Q: What surface does this antibody Fv cover on its target, the RQC P-site tRNA stabilizing factor from Bacillota?

The target sequence is: MRVDKFLKVSRLIKRRTLAKEICDSGRVEVNGRVAKAGTEVNVGDTLVIRFGQRILTVRIDQIVEQIRKENVLELYTVLQDEKRRSSREDSDEEDEDDLDD

The starting design is: VH: DVQLQESGPSLVKPSQTLSLTCSVTGDSISSNEWSWIRKFPGNRLEYMGYVIGDDSTDYNPSLKSRISITRDTSKNQYYLDLNSVTTEDTATYYCANNFDRYWGQGTLVTVSA VL: DIVLTQSPATLSVTPGNSVSLSCRASQSVTNSLHWYQQKSHESPRLLIKAASYLMSGIPSRFSGSGSGTDFTLSINSVETEDFGMYFCQQVTLSSITFGGGTKLEIK

Folding the sequences together gives this model.
């Protein structure tokens, strides 16, 4: 599966167009290598996603073409999540507008 | 339903290689991950490692010099080889799938002279 | 290695009562803390993923909470089939480790 599609299906990146942009801007690594939107991913791969002040590292646990939004946590395990040290949290938890735009 | 079943010797001598088979039914092992976990006497669990669809592996660093996890997709089986065993390797060995969601029944392996 | 300390080691409860089981990590594991149940003569079963995600097929009386270093598994109105061992597991870049377990037994 393409990494940009995985990011969308898993809702790690909420918007389809943003997933492609983040990949093509060099903010996604697959197994330690900078990925493009079309980079193939498999179960067991490690993704590093640089999203603003947040660096999220996940292991892919499952690859499916479609999944219900309430089940997306079955697709990956968070290995590391580095956030800003400021006391102000991003409240952006994923208003997963997961349909189309 | 996916089912996993461990098989192999129940007794292994020190310094030998412990070799186990996991037989999988209800799904193909050609994709996804396939793990080995062991439970020592006294209820300690240890994650040993896994193999995935391109035969890539990830091993517990404490076992990395002694462990090999391989698969045979034509038999729908995957394997554990643990070299140079000691009595400290006595444990119940489990195979598992979907990153530890589905487990086999476990097989007790005793390492003794 | 990240050490997971589970407490109490044994928890005696009368069916129908509610309980909480603790897992404490020696360093932050973010939300990558998972809970397993193991009954006598059975293999472990995954109950909770990522601290609070209830796996499909697990009764809704089970719930998980916490992040960072302090985690809790809660069982509302314990049923007789719930007795057994409960293990926490962490998965991070450095390692995959399990806690020592909590035995849930009938009072």
């Amino acid at each position: 599966m393409r990494v940009d599609k995985f990011l969308k299906v898993s809702r790690l990146i909420k918007r389809r167009t943003l997933a492609k942009e983040i990949c093509d801007s060099g903010r996604v690594e697959v197994n330690g290598r900078v990925a493009k939107a079309g980079t193939e991913v498999n179960v067991g791969d490690t993704l590093v996603i640089r999203f603003g002040q947040r660096i999220l590292t996940v292991r892919i646990d499952q690859i499916v073409e479609q999944i219900r939004k309430e089940n997306v946590l079955e697709l990956y395990t968070v290995l590391q999540d580095e956030k800003r040290r400021s006391s102000r949290e991003d409240s952006d938890e994923e208003d997963e507008d997961d349909l189309d735009d | 339903d996916v089912q996993l079943q461990e098989s192999g010797p129940s007794l292994v001598k020190p310094s030998q290689t412990l070799s186990l088979t996991c037989s999988v039914t209800g799904d193909s092992i050609s994709s996804n991950e396939w793990s080995w976990i062991r439970k020592f006497p006294g209820n300690r669990l240890e994650y040993m490692g896994y193999v995935i669809g391109d035969d890539s592996t990830d091993y517990n660093p404490s076992l990395k010099s002694r462990i090999s996890i391989t698969r045979d997709t034509s038999k729908n089986q995957y394997y554990l080889d643990l070299n140079s065993v000691t009595t400290e390797d006595t444990a119940t060995y489990y195979c598992a799938n979907n990153f530890d969601r589905y487990w086999g029944q476990g097989t007790l392996v005793t390492v003794s002279a | 290695d990240i050490v997971l300390t589970q407490s109490p080691a044994t928890l005696s409860v009368t069916p129908g009562n509610s309980v909480s089981l603790s897992c404490r990590a020696s360093q932050s594991v973010t939300n990558s803390l998972h809970w397993y149940q193991q009954k006598s003569h059975e293999s472990p079963r995954l109950l909770i993923k990522a601290a609070s995600y209830l796996m499909s097929g697990i009764p809704s009386r089970f719930s998980g909470s916490g992040s960072g270093t302090d985690f809790t598994l809660s069982i509302n109105s314990v049923e007789t089939e719930d007795f057994g061992m409960y293990f926490c597991q962490q998965v991070t870049l450095s390692s995959i480790t399990f806690g020592g377990g909590t035995k849930l037994e009938i009072k």

A: It covers several strands, the loops beside them and a short helical stretch, a surface that mixes charged and hydrophobic side chains. All structures and changes in binding described here are computed, not measured. Numbering runs sequentially along each chain and follows no antibody scheme. H: and L: mark the binder's heavy and light chains, and target residues have no prefix.

Q: Is binding diminished in the H:R101Q mutant?

A: Yes, predicted binding is greatly diminished. H:R101, in CDR-H3, forms a salt bridge with E74 on the target's helix. Glutamine is shorter and uncharged, so losing that pairing is a plausible cause, though the mutant cannot be placed reliably on the target. The starting design stays.

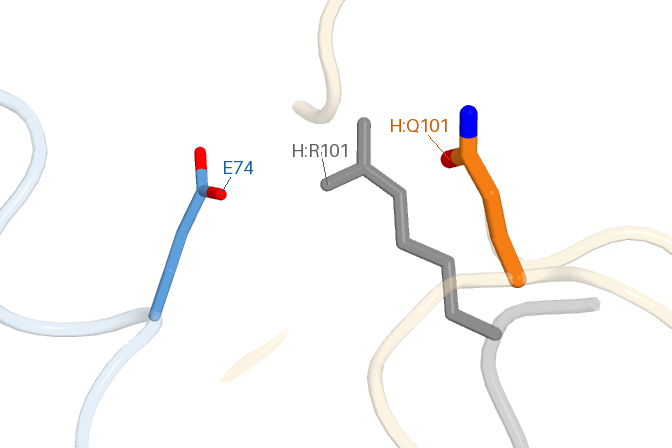
H:R101Q is overlaid on the earlier pose near E74, with the old side chain gray, the new one orange and the target blue. Only one of the repeated predictions is pictured each time, with dashes for its possible hydrogen bonds; the discussion ignores those that don't recur across predictions.

Q: Which binds more tightly, the H:I52N mutant or the starting design?

A: The starting design, by a wide predicted margin. H:I52 in CDR-H2 rests against G44, where the lack of a side chain lets a hydrophobic group approach the backbone. Polar asparagine probably suits that spot poorly, but there is no dependable model of its contacts.

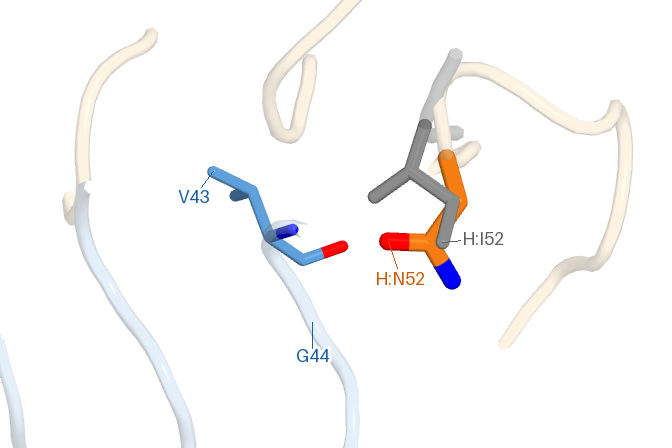
H:I52N is overlaid on the earlier pose beside V43 and G44.

Q: With L:Y53N and L:T92L, does the binder still hold on as well?

A: No, it is predicted to hold on far less well, and its position becomes uncertain. L:Y53 in CDR-L2 lies against N71, L73 and E74 and hydrogen-bonds to N71 and E74, whereas L:T92 in CDR-L3 only grazes L79. Losing the ring looks the likelier cause, but the two effects cannot be separated.

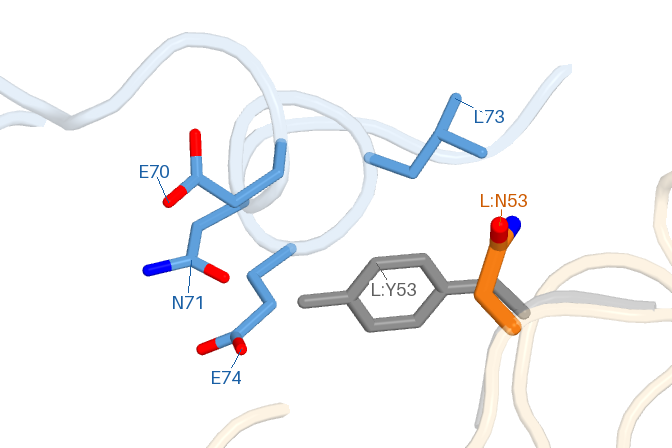
L:Y53N is overlaid on the earlier pose with E70, N71, L73 and E74.

Q: Is H:E33L with H:G53P an upgrade?

A: Yes, it is a predicted upgrade, and both mutations are carried forward. In CDR-H1, H:E33 hardly reaches V43, while the leucine packs against R59, whose long side chain offers nonpolar surface. In CDR-H2, H:G53 has no stable contact, while the proline meets N42 and may also stiffen the loop. H:F99 loses its contact with G44. Either mutation, or both, could supply the gain.

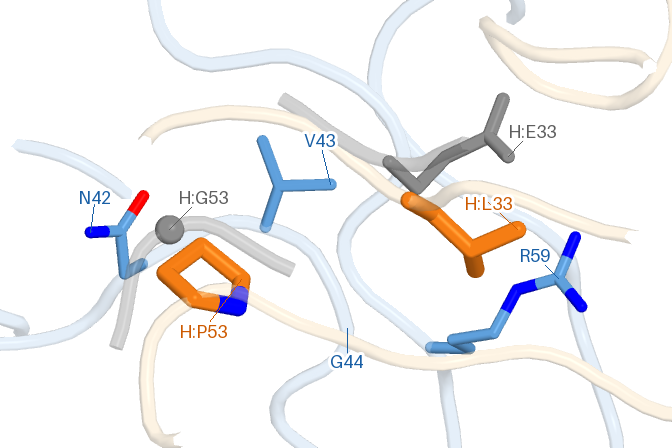
H:E33L and H:G53P are shown with N42, V43, G44 and R59.

Q: Does adding L:I96Y to that design diminish binding?

A: Yes, sharply, according to the prediction. L:I96 in CDR-L3 only brushes R59. The tyrosine hydrogen-bonds to it, and L:K49 gains a contact with T77, so the contacts do not explain the loss. The larger ring may be hard to accommodate, and isoleucine stays.

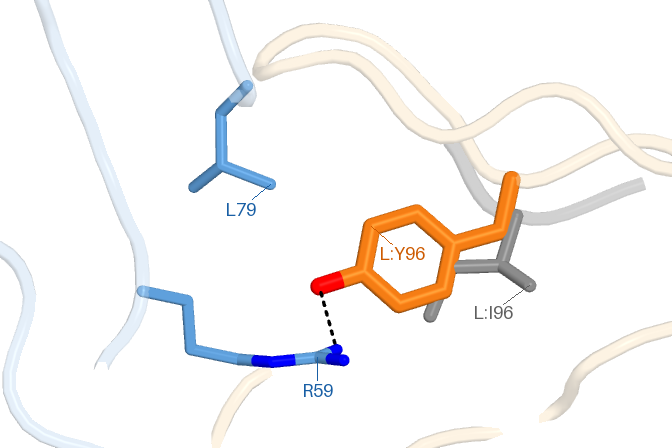
L:I96Y is shown with R59 and L79.

Q: Compare the mutant carrying L:H34L and L:M55A with the best design so far: which binds more tightly?

A: The best design so far is expected to bind much more tightly. L:H34 in CDR-L1 scarcely touches T77, and L:M55 in CDR-L2 packs against E74. Alanine probably cannot reach that far, and replacing histidine could disturb the antibody's own packing. With no trustworthy placement for the mutant, neither can be singled out.

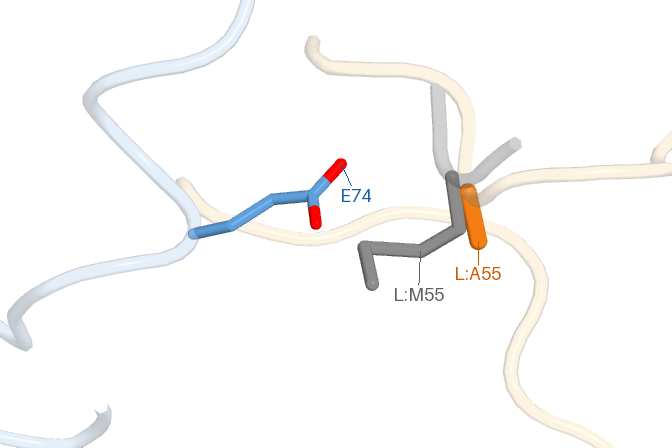
L:M55A is overlaid on the earlier pose beside E74.

Q: Does a mutant with L:T30S and L:Y53E keep its hold on the target?

A: No, its predicted hold is far weaker, and no clear binding arrangement emerges. L:T30 in CDR-L1 sits against D81, and serine lacks its methyl group. Glutamate replaces the ring of L:Y53 with a negative charge near E74. Repulsion is plausible, though either mutation may contribute.

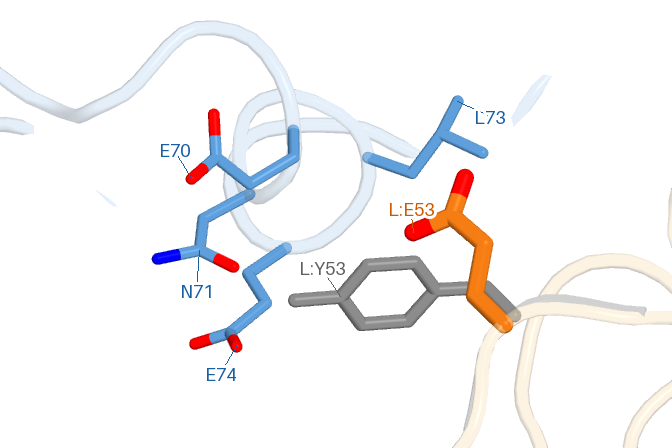
L:Y53E is overlaid on the earlier pose with E70, N71, L73 and E74.

Q: Is L:Y53N paired with L:I96L an upgrade?

A: No, it is a large predicted downgrade, with no reliable bound structure. The pair removes the tyrosine covering N71, L73 and E74 and reshapes a residue that just skims R59. L:Y53N now fares badly with two different partners, which casts suspicion on it without isolating it.

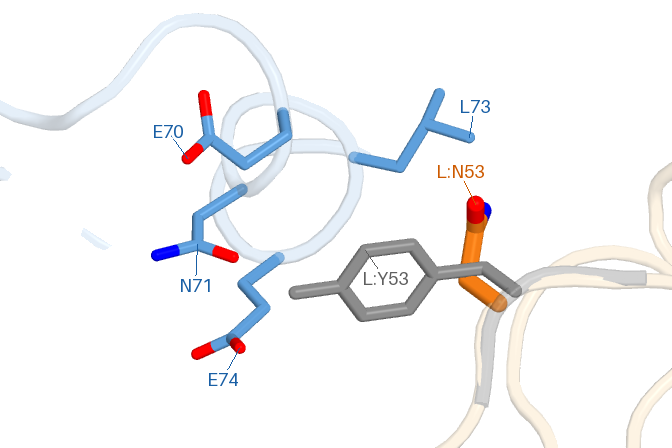
L:Y53N is superimposed on the earlier pose beside E70, N71, L73 and E74.

Q: Is binding diminished in the H:D100K mutant?

A: No, predicted binding is enhanced, and this becomes the best design so far. H:D100 in CDR-H3 has no consistent target contact, and the lysine comes near R59, another positive charge, so the contacts do not explain the gain. One possibility is that the target, acidic overall, favors a more positive binder.

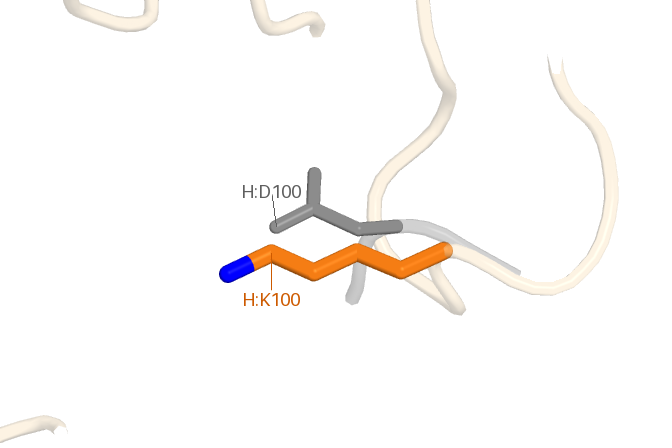
H:D100K is shown alone, with no target residue near enough to draw.

Q: Which binds more tightly, that design or its mutant with H:S31Q and H:F99L?

A: Neither; they look equivalent in the prediction. H:S31 in CDR-H1 lightly touches N42 and V43, and glutamine makes a hydrogen bond to N42. H:F99 in CDR-H3 now lies against Q62, whereas leucine lies against D61. H:K100 is also no longer close to R59. These changes may be minor or may cancel, and neither mutation is kept.

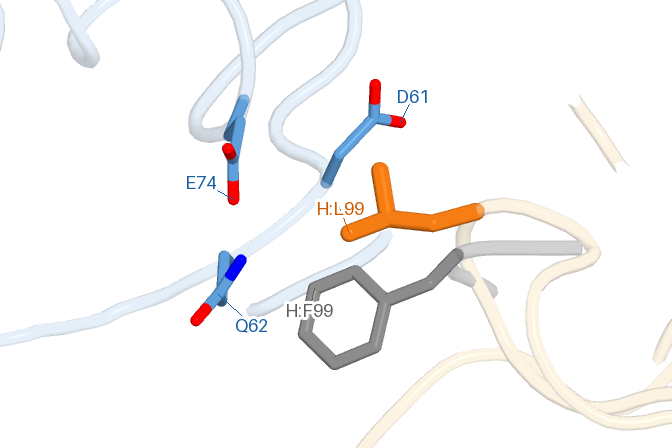
H:F99L is shown with D61, Q62 and E74.

Q: Does the L:K49I mutant still hold onto the target as well as before?

A: No, it is modelled as holding on less well. L:K49, a framework residue, forms a salt bridge with D61, hydrogen-bonds to the backbone of L73 and Y76, and packs against L73. Isoleucine keeps only the packing. The binder shifts: H:K100 leaves R59 to pair with D61, H:N32 meets Q62, H:P53 moves from N42 to V43, and L:Y53 loses its hydrogen bond to N71. The new contacts apparently cannot replace those of the lysine.

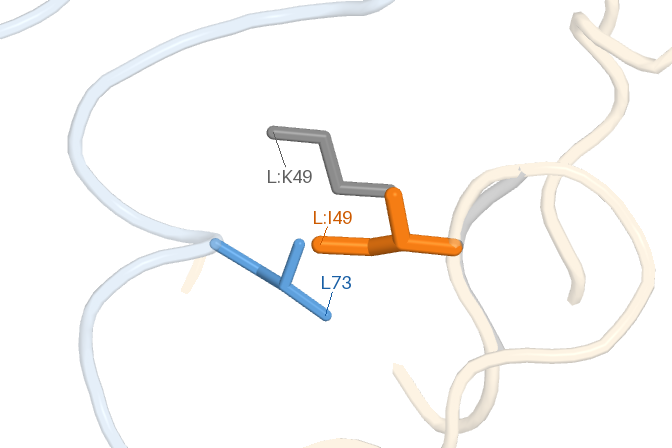
L:K49I is shown beside L73, with the old binder overlaid on the new pose.

Q: Is L:S32D an upgrade over the best design so far?

A: No, it is a steep computed downgrade. L:S32 in CDR-L1 hydrogen-bonds to the backbone of V78. Aspartate is larger, charged and unable to donate a hydrogen bond as a hydroxyl does, so it probably fits badly against this strand. Where the mutant would sit is unclear.

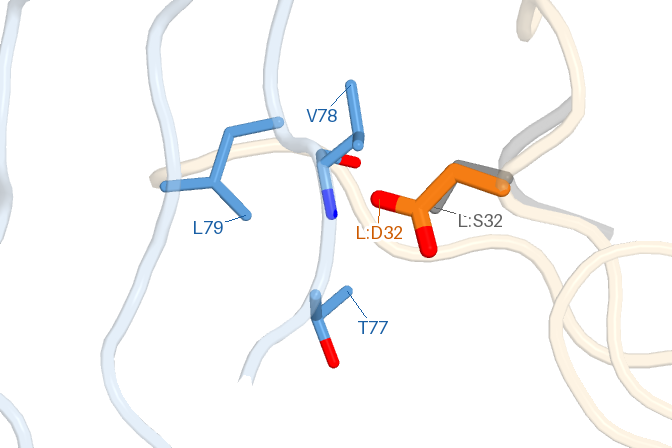
L:S32D is overlaid on the earlier pose with T77, V78 and L79.

Q: Do H:L33E and H:I52L together diminish binding?

A: Yes, predicted binding falls greatly. The restored glutamate trades packing against R59 for a salt bridge with it, while H:L52 barely reaches G44, where isoleucine sits closely. H:P53 loses N42, L:K49 packs against T77 instead of L73, and L:S56 gains a hydrogen bond to E74. Lost packing seems to outweigh the new polar contacts, though each mutation's share is unknown.

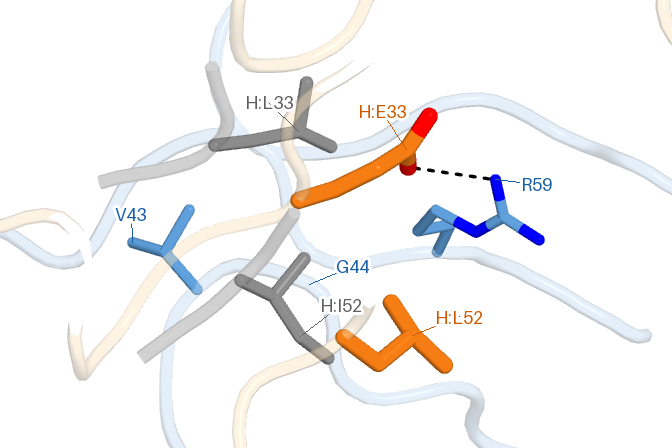
H:L33E and H:I52L are shown with V43, G44 and R59.

Q: Compare L:V91I plus L:T92I with the best design so far: which is tighter?

A: The best design so far is predicted to be far tighter. In CDR-L3, L:V91 packs against T77 and L:T92 only grazes L79. Both mutations add bulk, and one removes a hydroxyl. They may crowd or reshape the loop, but the mutant's structure on the target is too uncertain to tell.

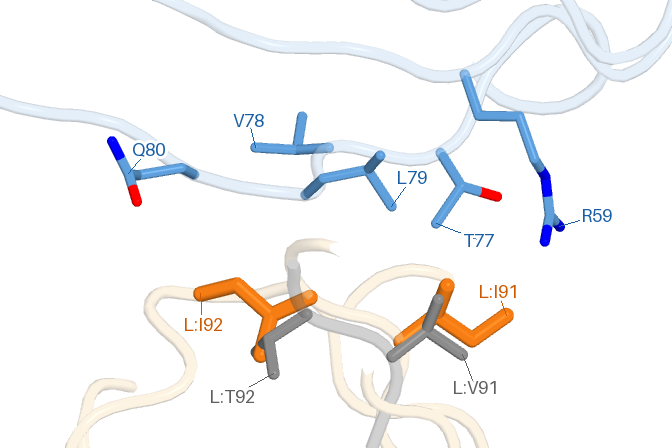
L:V91I and L:T92I are overlaid on the earlier pose with R59, T77, V78, L79 and Q80.

Q: Does the L:L93G mutant hold on as well as before?

A: No, its expected hold is much weaker, with no settled placement. L:L93 nestles against T57, L79 and Q80, and its backbone hydrogen-bonds to that of L79. Glycine removes the whole side chain, and its flexibility may also loosen the backbone pairing.

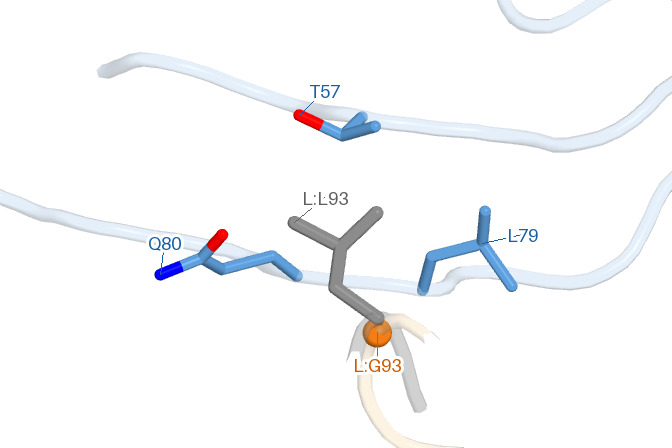
L:L93G is shown with T57, L79 and Q80.

Q: Is L:Y53M an upgrade?

A: No, it is a predicted sideways move, so tyrosine stays. Methionine gives up the hydrogen bonds to N71 and E74 but still covers N71, L73 and E74. L:K49 gains a hydrogen bond to the backbone of E74, L:A50 meets L73, and H:K100 is no longer near R59. Packing may therefore matter more here than the hydroxyl, which also fits the poor showing of the pairs containing asparagine or glutamate.

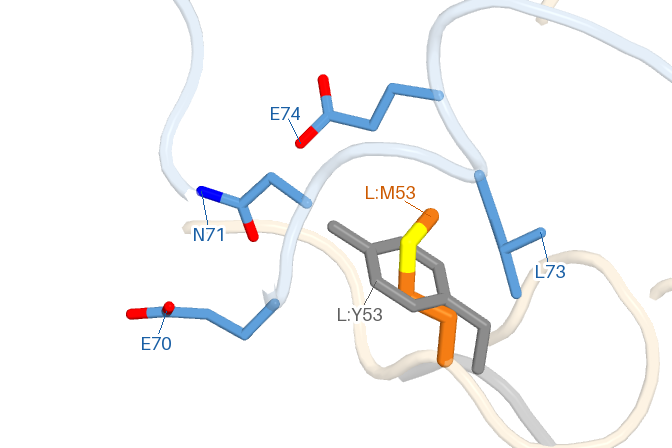
L:Y53M is shown with E70, N71, L73 and E74.

Q: Is binding diminished when H:F99Y accompanies L:K49I?

A: Yes, predicted binding is greatly diminished. H:F99 contacts Q62, whereas tyrosine lies against L73, Y76 and T77. L:I49 again keeps only the packing against L73. The binder shifts, bringing H:N32 to Q62, H:R101 to E74 and H:P53 from N42 to V43, while H:K100 leaves R59 and L:Y53 loses its hydrogen bond to N71. The loss exceeds that of L:K49I alone, suggesting that tyrosine adds a cost in this setting.

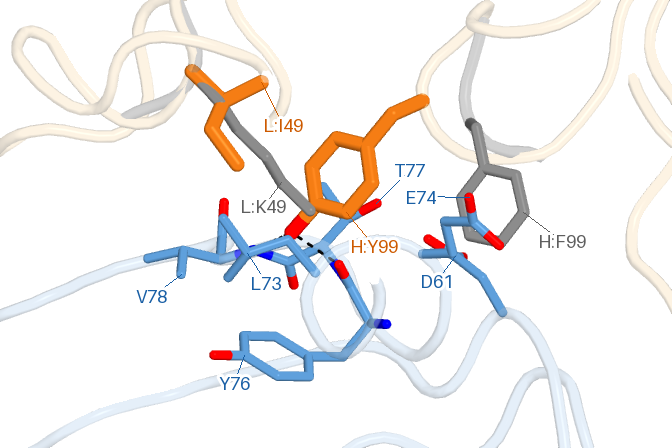
H:F99Y and L:K49I are shown with D61, L73, E74, Y76, T77 and V78, with the old binder overlaid on the new pose.

Q: Which design is best overall?

A: The one carrying H:E33L, H:G53P and H:D100K. It is predicted to bind far better than the start, and its interface is modelled with confidence.

Its sequence is: VH: DVQLQESGPSLVKPSQTLSLTCSVTGDSISSNLWSWIRKFPGNRLEYMGYVIPDDSTDYNPSLKSRISITRDTSKNQYYLDLNSVTTEDTATYYCANNFKRYWGQGTLVTVSA VL: DIVLTQSPATLSVTPGNSVSLSCRASQSVTNSLHWYQQKSHESPRLLIKAASYLMSGIPSRFSGSGSGTDFTLSINSVETEDFGMYFCQQVTLSSITFGGGTKLEIK

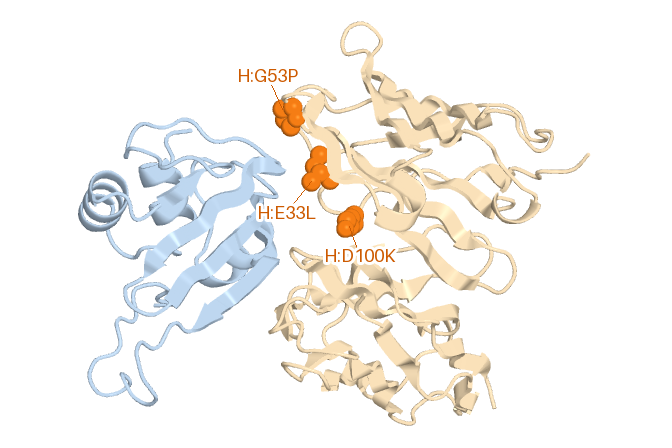
The whole final complex shows the target in pale blue and the binder in pale orange, with the side chains from H:E33L, H:G53P and H:D100K as orange spheres.

Q: What does this target want from a binder?

A: Along the strands, the predictions favor a small hydroxyl at L:S32 for the backbone of V78, compact packing at L:V91 against T77, and a substantial hydrophobic side chain at L:L93 against T57, L79 and Q80. Around the helix, they favor L:K49 linking D61 to the backbone of L73 and Y76, tyrosine or methionine at L:53, and possibly L:M55 against E74. Arginine is preferred at H:101 in the starting design, although its salt bridge is not among the final contacts.

Elsewhere on the heavy chain, they favor H:I52 against G44, the nonpolar pair H:L33 and H:P53 against R59 and N42, and lysine over aspartate at H:100. They disfavor stripping away packing side chains or making them polar, placing an acid at L:32, and adding bulk in CDR-L3. An extra hydrogen bond or salt bridge is not enough to justify a mutation, since mutants that gain either with R59 are predicted to bind far worse.